Biochemist: How does a nanobody grip a patch of exposed tryptophans, aliphatic side chains and loop backbone while also satisfying the acidic helix beside it? Our target is a thioredoxin family protein from Cyanophyceae.

Target: MASHTQWITLTSASFRHEVLNANTPVLVDCWASWWTAFHQINPVVCGVAIDFSRHIKFRRLDIAIAEDWADCYRIRVVPTLLFFKEGQVIERVVGGLPEADLNRKLTSLIAPKPISRSCVSCL

Starting nanobody: EVQLVESGGGLVQAGGSLRLSCAASGSTFFSILSRWYRQAPGKQRELVASIDNGGSTTYVDSVKGRFTISRDNAENTLYLQMNSLKPEDTAVYYCWDAVKTPFLRFYWGQGTQVTVSS

Predicted structure:
Amino acid sequence: MASHTQWITLTSASFRHEVLNANTPVLVDCWASWWTAFHQINPVVCGVAIDFSRHIKFRRLDIAIAEDWADCYRIRVVPTLLFFKEGQVIERVVGGLPEADLNRKLTSLIAPKPISRSCVSCL
Amino acid sequence: EVQLVESGGGLVQAGGSLRLSCAASGSTFFSILSRWYRQAPGKQRELVASIDNGGSTTYVDSVKGRFTISRDNAENTLYLQMNSLKPEDTAVYYCWDAVKTPFLRFYWGQGTQVTVSS
């Protein structure tokens, strides 16, 4: 129950299936494997993920491996969090985020209300 | 904001040479890793060469011995010396910088066209 290592790393091949076609909201933690100081999942994100694991998919995107998707979403800073709902990025957060703010954003992500769509097109 | 601007591209005959430059504008910053990428028509972008802040370099096999990456820290300029050019080197070349701020930030140039005629 207290595991914080269950995050699946996305590949170029798995991104569409795991994120865009997901039946639940997805939080994507973008990072870079060549930057050794940042190999661990952010402790704030990891801790909060346990509370939301029943309602939100948590995935990692390594921009060194999935360069096509990193370019598509214009990832220019790591860490970056992408909040997906119904295949659309509804919010992105660059850099660190206090736990209370992350909790608030994840609570909003699982709300039953229809999302306000922004016209974000990768294709 | 930092902006990377490439120059030195153009049309050259096979066997010729070009020197690409990439100048960074804006506030002074310190790159921890600099790279050149290229993208040929209909192909995915590929890494060509890297240089870190200690001067260590790496190259993709197809350009080893022909291309040399270097950086002038005083001028904040990245270079790619391209010798013995082949038609297969035809591509848009992009410079790329990684800069440590409170976070790790990346910058891309807009690209410069290199065309090698047979």
């Amino acid at each position: 129950m207290a595991s914080h290592t269950q995050w699946i790393t996305l590949t170029s091949a798995s991104f569409r299936h795991e994120v865009l076609n997901a039946n639940t909201p997805v939080l994507v933690d973008c990072w870079a494997s060549w930057w050794t100081a940042f190999h661990q999942i952010n402790p704030v994100v990891c801790g909060v993920a346990i509370d939301f694991s029943r309602h939100i998919k948590f995935r990692r995107l390594d921009i060194a491996i999935a360069e096509d998707w990193a370019d598509c979403y214009r990832i220019r800073v790591v860490p970056t969090l992408l909040f997906f709902k119904e295949g659309q990025v509804i919010e992105r957060v660059v850099g660190g985020l206090p736990e209370a703010d992350l909790n608030r954003k994840l609570t909003s992500l699982i709300a039953p209300k229809p999302i306000s769509r922004s016209c974000v097109s990768c294709l | 904001e930092v902006q990377l601007v490439e120059s030195g591209g153009g049309l050259v005959q096979a066997g010729g040479s070009l020197r690409l430059s990439c100048a960074a504008s804006g506030s002074t910053f310190f790159s921890i890793l600099s790279r050149w990428y290229r993208q040929a028509p209909g192909k995915q972008r590929e890494l060509v060469a890297s240089i870190d802040n200690g001067g260590s370099t790496t190259y993709v096999d197809s350009v080893k011995g022909r291309f040399t990456i270097s950086r002038d820290n005083a001028e904040n300029t990245l270079y790619l010396q391209m010798n013995s050019l082949k038609p297969e080197d035809t591509a848009v070349y992009y410079c790329w910088d990684a800069v440590k701020t409170p976070f790790l930030r990346f910058y891309w140039g807009q690209g410069t066209q290199v065309t090698v005629s047979s």

Structural biologist: Every structure and outcome here is a computed prediction, not an assay result. Numbering runs sequentially along each chain, without an antibody scheme, and all swaps are in the binder. Initially, CDR3 lies along target residues 76 to 78, and framework R45 forms a salt bridge with the target's helical D71.

Biochemist: What happens with R35P in CDR1, plus F103W and R105T in CDR3?

Structural biologist: They are predicted to diminish binding sharply. Binder R35 grazed target W34, F103 lay against target V77 and G95, and R105 against V77. The mutant has no reliable pose, and the three effects cannot be separated.

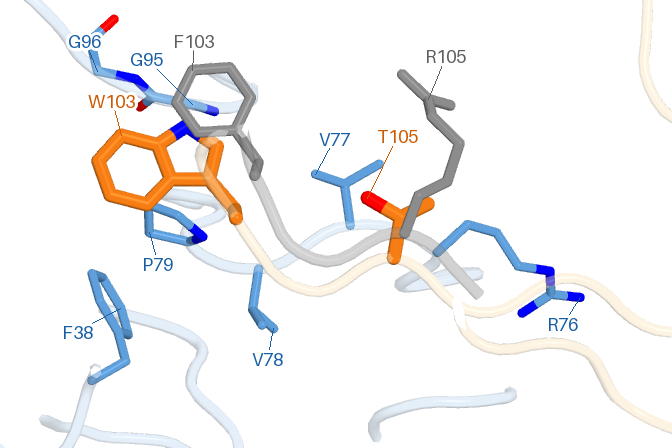
F103W and R105T on the earlier pose near target V77 and G95, with old side chains gray, new ones orange and target residues blue. Throughout, dashed lines are the polar contacts of just the one model drawn; the text follows the consensus of the predictions, so the two can differ.

Biochemist: And F103V with F106E?

Structural biologist: The pair is predicted to destabilize the complex severely, leaving no dependable placement. Besides shrinking position 103, it replaces CDR3's F106, which nestled among target W34, I63, R76, V77 and V78. A carboxylate probably suits that largely nonpolar hollow poorly.

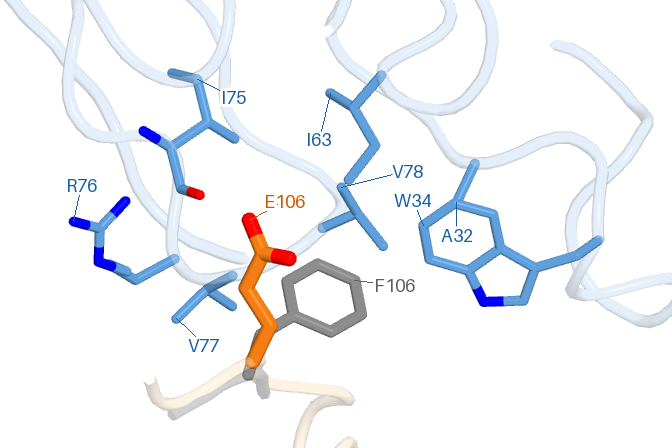
F106E on the earlier pose, among target W34, I63 and V78.

Biochemist: What about F103L alone?

Structural biologist: Predicted binding is essentially unchanged. Leucine covers target V77 and G95 as phenylalanine did, so the ring seems dispensable. The starting design remains the current lead.

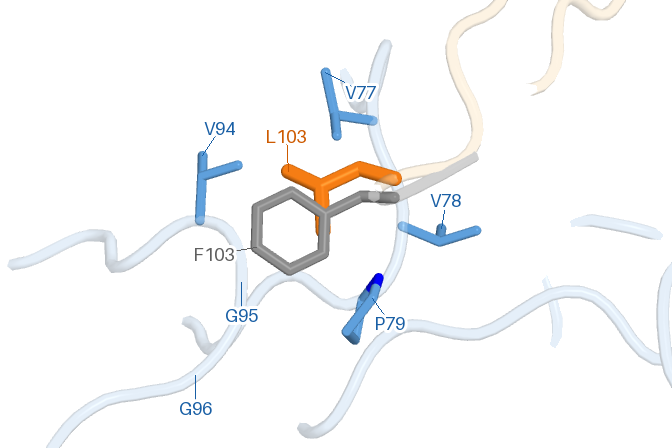
F103L beside target V77 and G95.

Biochemist: How do K100G and L104D fare in CDR3?

Structural biologist: Together they are predicted to diminish binding greatly, and the pose becomes uncertain. Both original side chains leaned on target W35, while L104 also touched target V78 and hydrogen-bonded to it, backbone to backbone. Losing nonpolar cover on that tryptophan may be the cost.

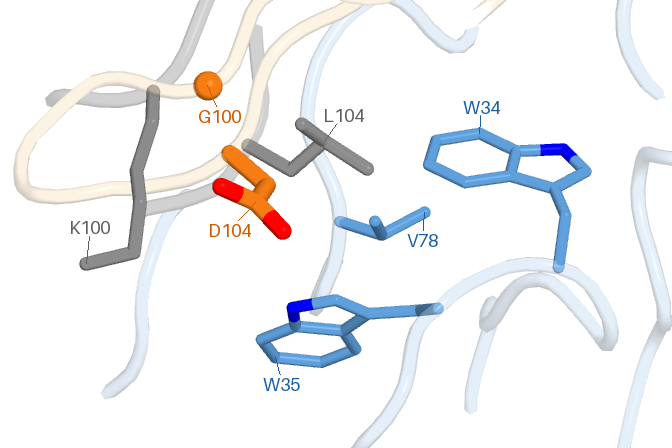
L104D and K100G near target W34, W35 and V78.

Biochemist: And F103D by itself?

Structural biologist: That swap is predicted to destabilize the complex drastically, with no trustworthy pose. Since leucine was tolerated, I infer that target V77 and G95 favor a greasy neighbor over a short, charged one.

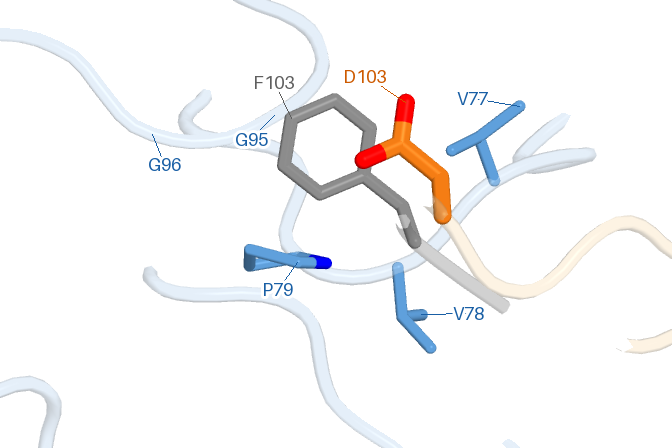
F103D near target V77 and G95.

Biochemist: What does reversing a charge with K100E do?

Structural biologist: It is predicted to boost binding, and this mutant becomes the current lead. Glutamate rests on target W35 as lysine did but adds a hydrogen bond, plausibly accepting it from the indole NH.

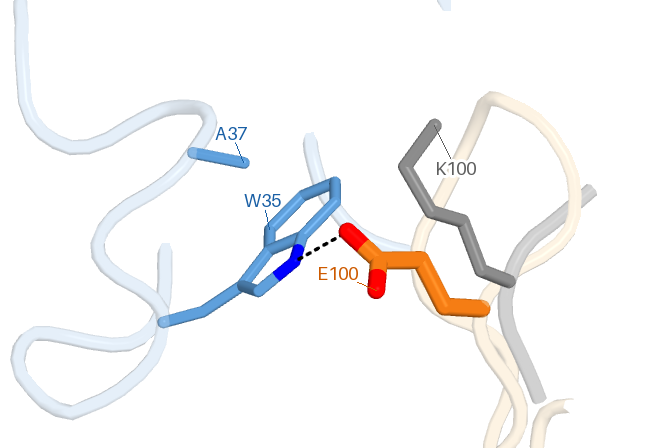
K100E beside target W35 and A37.

Biochemist: How about F106H?

Structural biologist: Histidine is predicted to diminish binding steeply, and no convincing pose emerges. Phenylalanine sat against target W34, I63, R76 and V78, with a backbone hydrogen bond to R76. A polar ring probably pays too much to shed its water there.

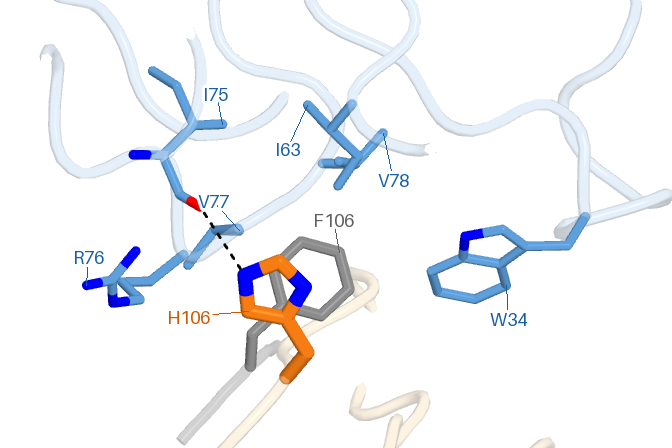
F106H among target W34, I63, R76 and V78.

Biochemist: And R105Y?

Structural biologist: The complex is predicted to be about as stable as before. Tyrosine lies against target V77 just as arginine did, suggesting the charge is unnecessary. R105 stays.

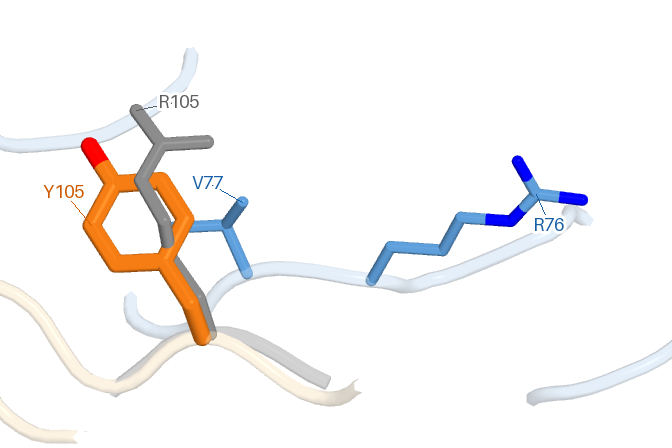
R105Y beside target R76 and V77.

Biochemist: Suppose F103L is combined with F106M?

Structural biologist: This pair is predicted to stabilize the complex, and both swaps enter the current lead. L103 retains target V77 and G95. M106 keeps the backbone bond to target R76 and contacts with I63 and V78, trading W34 for V77, while binder E100 reaches target F38. F103L alone was neutral earlier, so flexible, nonpolar methionine is the likelier contributor.

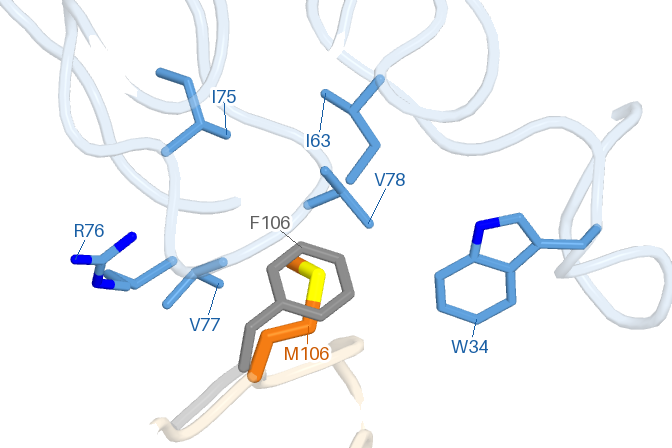
F106M among target I63, R76, V77 and V78.

Biochemist: What comes of L104Y with R105A?

Structural biologist: They are predicted to diminish binding. Y104 keeps the backbone bond to target V78 but exchanges W34 for F38, and A105 only skims V77. Binder A98, V99 and M106 gain contact with target W35, yet E100 loses its hydrogen bond and F38 contact, and L103 leaves G95. The rearranged loop apparently fits less well.

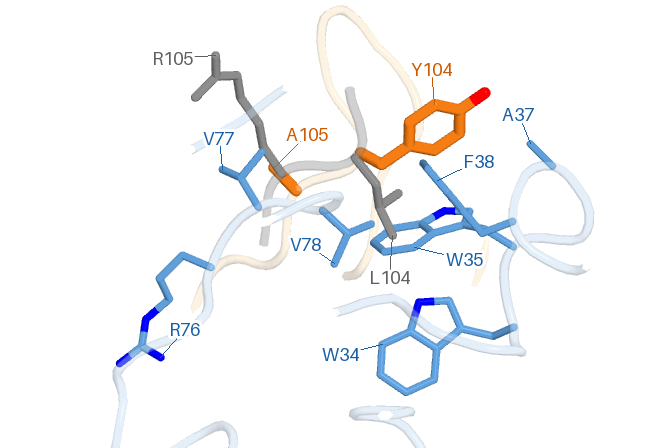
L104Y and R105A near target W35, F38, V77 and V78.

Biochemist: And L33I in CDR1 with P102M in CDR3?

Structural biologist: That combination is predicted to destabilize the complex. Binder position 33 still meets target W34, and 102 still only brushes W35. Binder E100 slips off target F38, but the contacts offer no clear explanation.

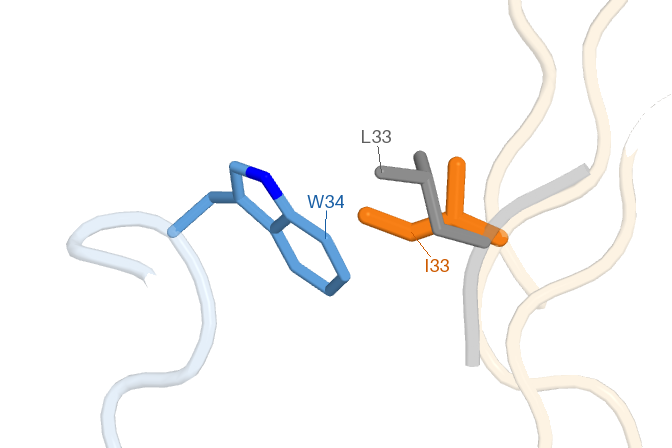
L33I against target W34.

Biochemist: What about R35Q and L104T?

Structural biologist: These are predicted to diminish binding heavily, with no credible pose. In the current lead, binder R35 forms a salt bridge with target E67, and L104 sits against target W34, W35 and V78. Removing the charge or putting a hydroxyl in that nonpolar cluster could each hurt.

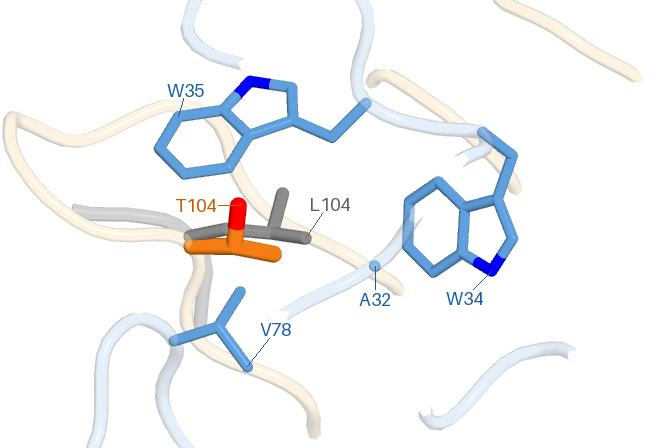
L104T on the earlier pose, near target W34, W35 and V78.

Biochemist: How does CDR1's I32M fare with L104V and R105G?

Structural biologist: The trio is predicted to destabilize the complex. M32 settles onto target W35, which isoleucine only grazed, and V104 preserves leucine's contacts. However, G105 nearly lets go of target V77, framework W108 leaves target R76, and E100 leaves F38. Glycine may loosen the loop, though it isn't tested alone.

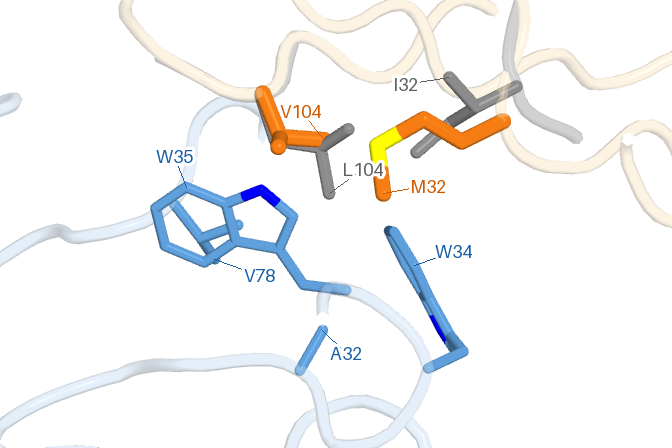
L104V and I32M near target W34, W35 and V78.

Biochemist: And L104V alongside P102D and CDR1's S34A?

Structural biologist: This mutant is predicted to boost binding and becomes the current lead, with all three swaps. Binder position 34 still makes no lasting contact, 102 remains marginal at target W35, and V104 retains leucine's partners and backbone bond. Binder I32 gains target W34, while E100 loses F38 and L103 loses G95. CDR1 may sit more snugly, but no single swap earns the credit.

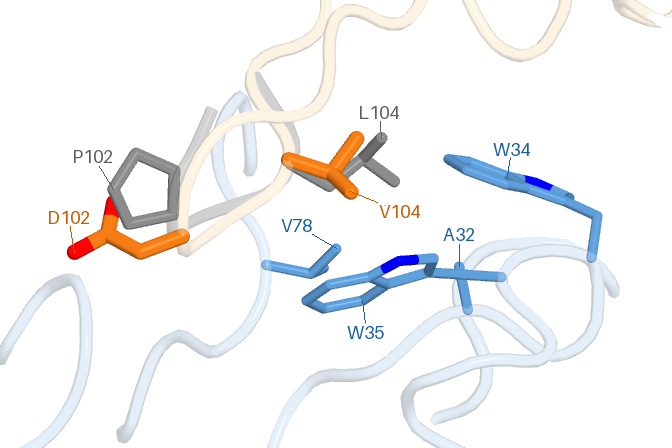
L104V and P102D near target W34, W35 and V78.

Biochemist: What if E100K restores the lysine?

Structural biologist: Little change in binding is predicted. Lysine leans on target W35 without the hydrogen bond, and binder L103 regains target G95. Glutamate's earlier advantage therefore seems to depend on its surroundings. The current lead keeps E100.

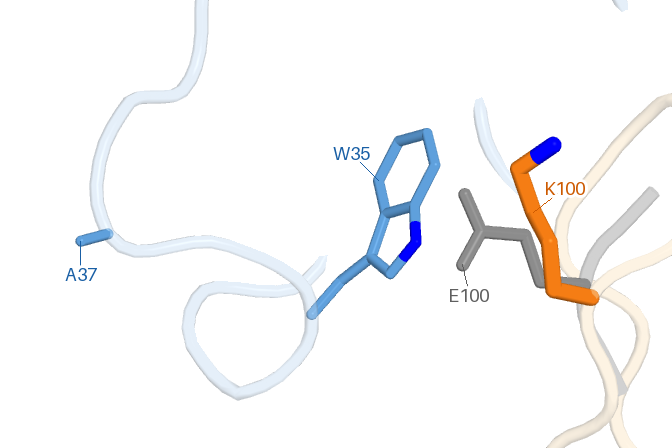
E100K beside target W35 and A37.

Biochemist: What about I32L, E100D and M106V?

Structural biologist: They are predicted to destabilize the complex markedly. L32 loses target W35, and D100 touches it without hydrogen bonding. V106 keeps target I63 and R76 but loses W34, V77 and V78, probably underfilling the hollow. Binder R35 shifts from target E67 to A64, framework Y37 exchanges its hydrogen bond to E67 for simple contact, and W108 leaves R76.

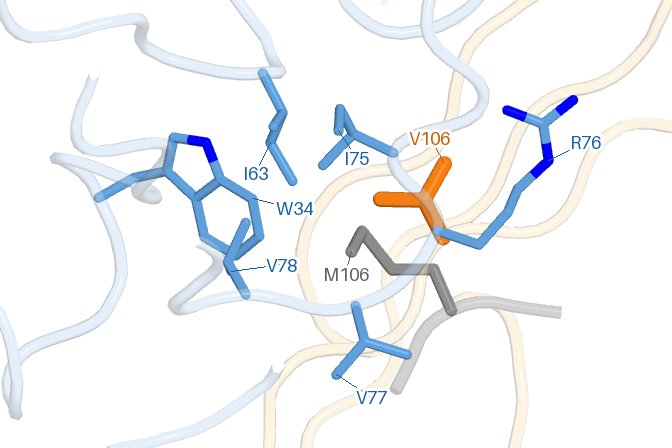
M106V among target W34, I63, R76 and V78.

Biochemist: And R35N with L103I and R105I?

Structural biologist: This set is predicted to diminish binding. Both isoleucines maintain contact with target V77, and I103 adds P79. Short, neutral N35 gives up the salt bridge to target E67, the likeliest cost, although that swap isn't isolated.

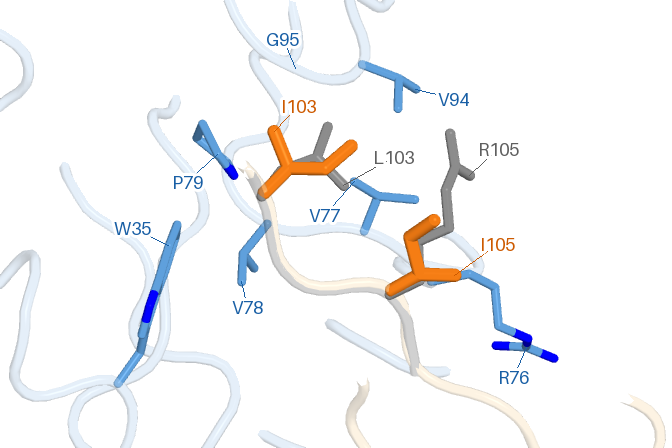
L103I and R105I near target V77 and P79.

Biochemist: How do I32Y, L33W and V104L do?

Structural biologist: Together they are predicted to diminish binding substantially. Y32 keeps target W35 but loses W34, binder W33 still meets W34, and L104 matches valine's contacts. Binder Y37 loses its hydrogen bond to target E67. Leucine served at 104 before, so I suspect the bulkier CDR1 rings.

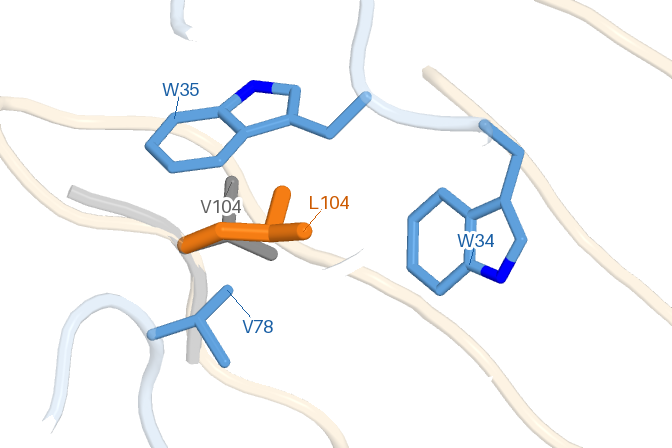
V104L against target W34, W35 and V78.

Biochemist: Which design is best overall?

Structural biologist: The one carrying S34A, K100E, P102D, F103L, L104V and F106M. It is predicted to bind far better than the start, with moderate confidence in its interface.

Final nanobody: EVQLVESGGGLVQAGGSLRLSCAASGSTFFSILARWYRQAPGKQRELVASIDNGGSTTYVDSVKGRFTISRDNAENTLYLQMNSLKPEDTAVYYCWDAVETDLVRMYWGQGTQVTVSS

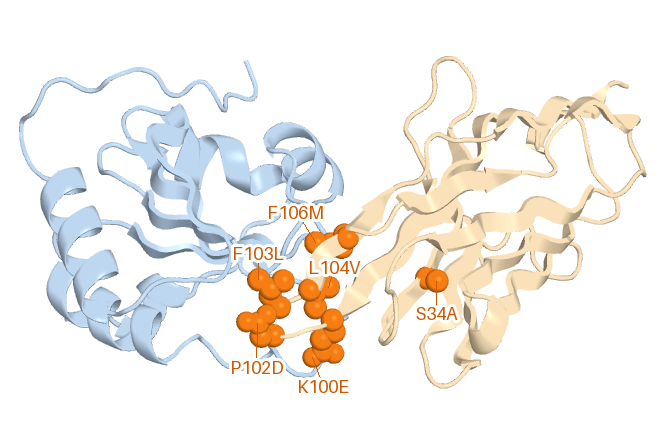
The final complex, with the target pale blue, the binder pale orange and side chains changed from the start as orange spheres.

Biochemist: So what does this target want from a binder?

Structural biologist: The predictions favor a CDR3 whose positions 104 and 106 pair their backbones with target V78 and R76, and whose side chains cover the nonpolar surface. That means methionine, or else phenylalanine, at 106, valine or leucine at 104, and leucine or phenylalanine at 103. Position 105 accepts arginine or tyrosine against target V77, and 100 takes glutamate or lysine against W35.

Around that core, they favor aliphatic binder I32 and L33 by the target's tryptophans, W96 on target W34, and W108 on R76. On the acidic helix, binder R35 and Y37 engage E67, and R45 engages D71.

They disfavor aspartate at 103 and histidine at 106. On weaker evidence from combined swaps, also avoid polar residues at 104, glutamate or valine at 106, tiny residues at 105, bulky rings at 32 and 33, and losing the binder's R35.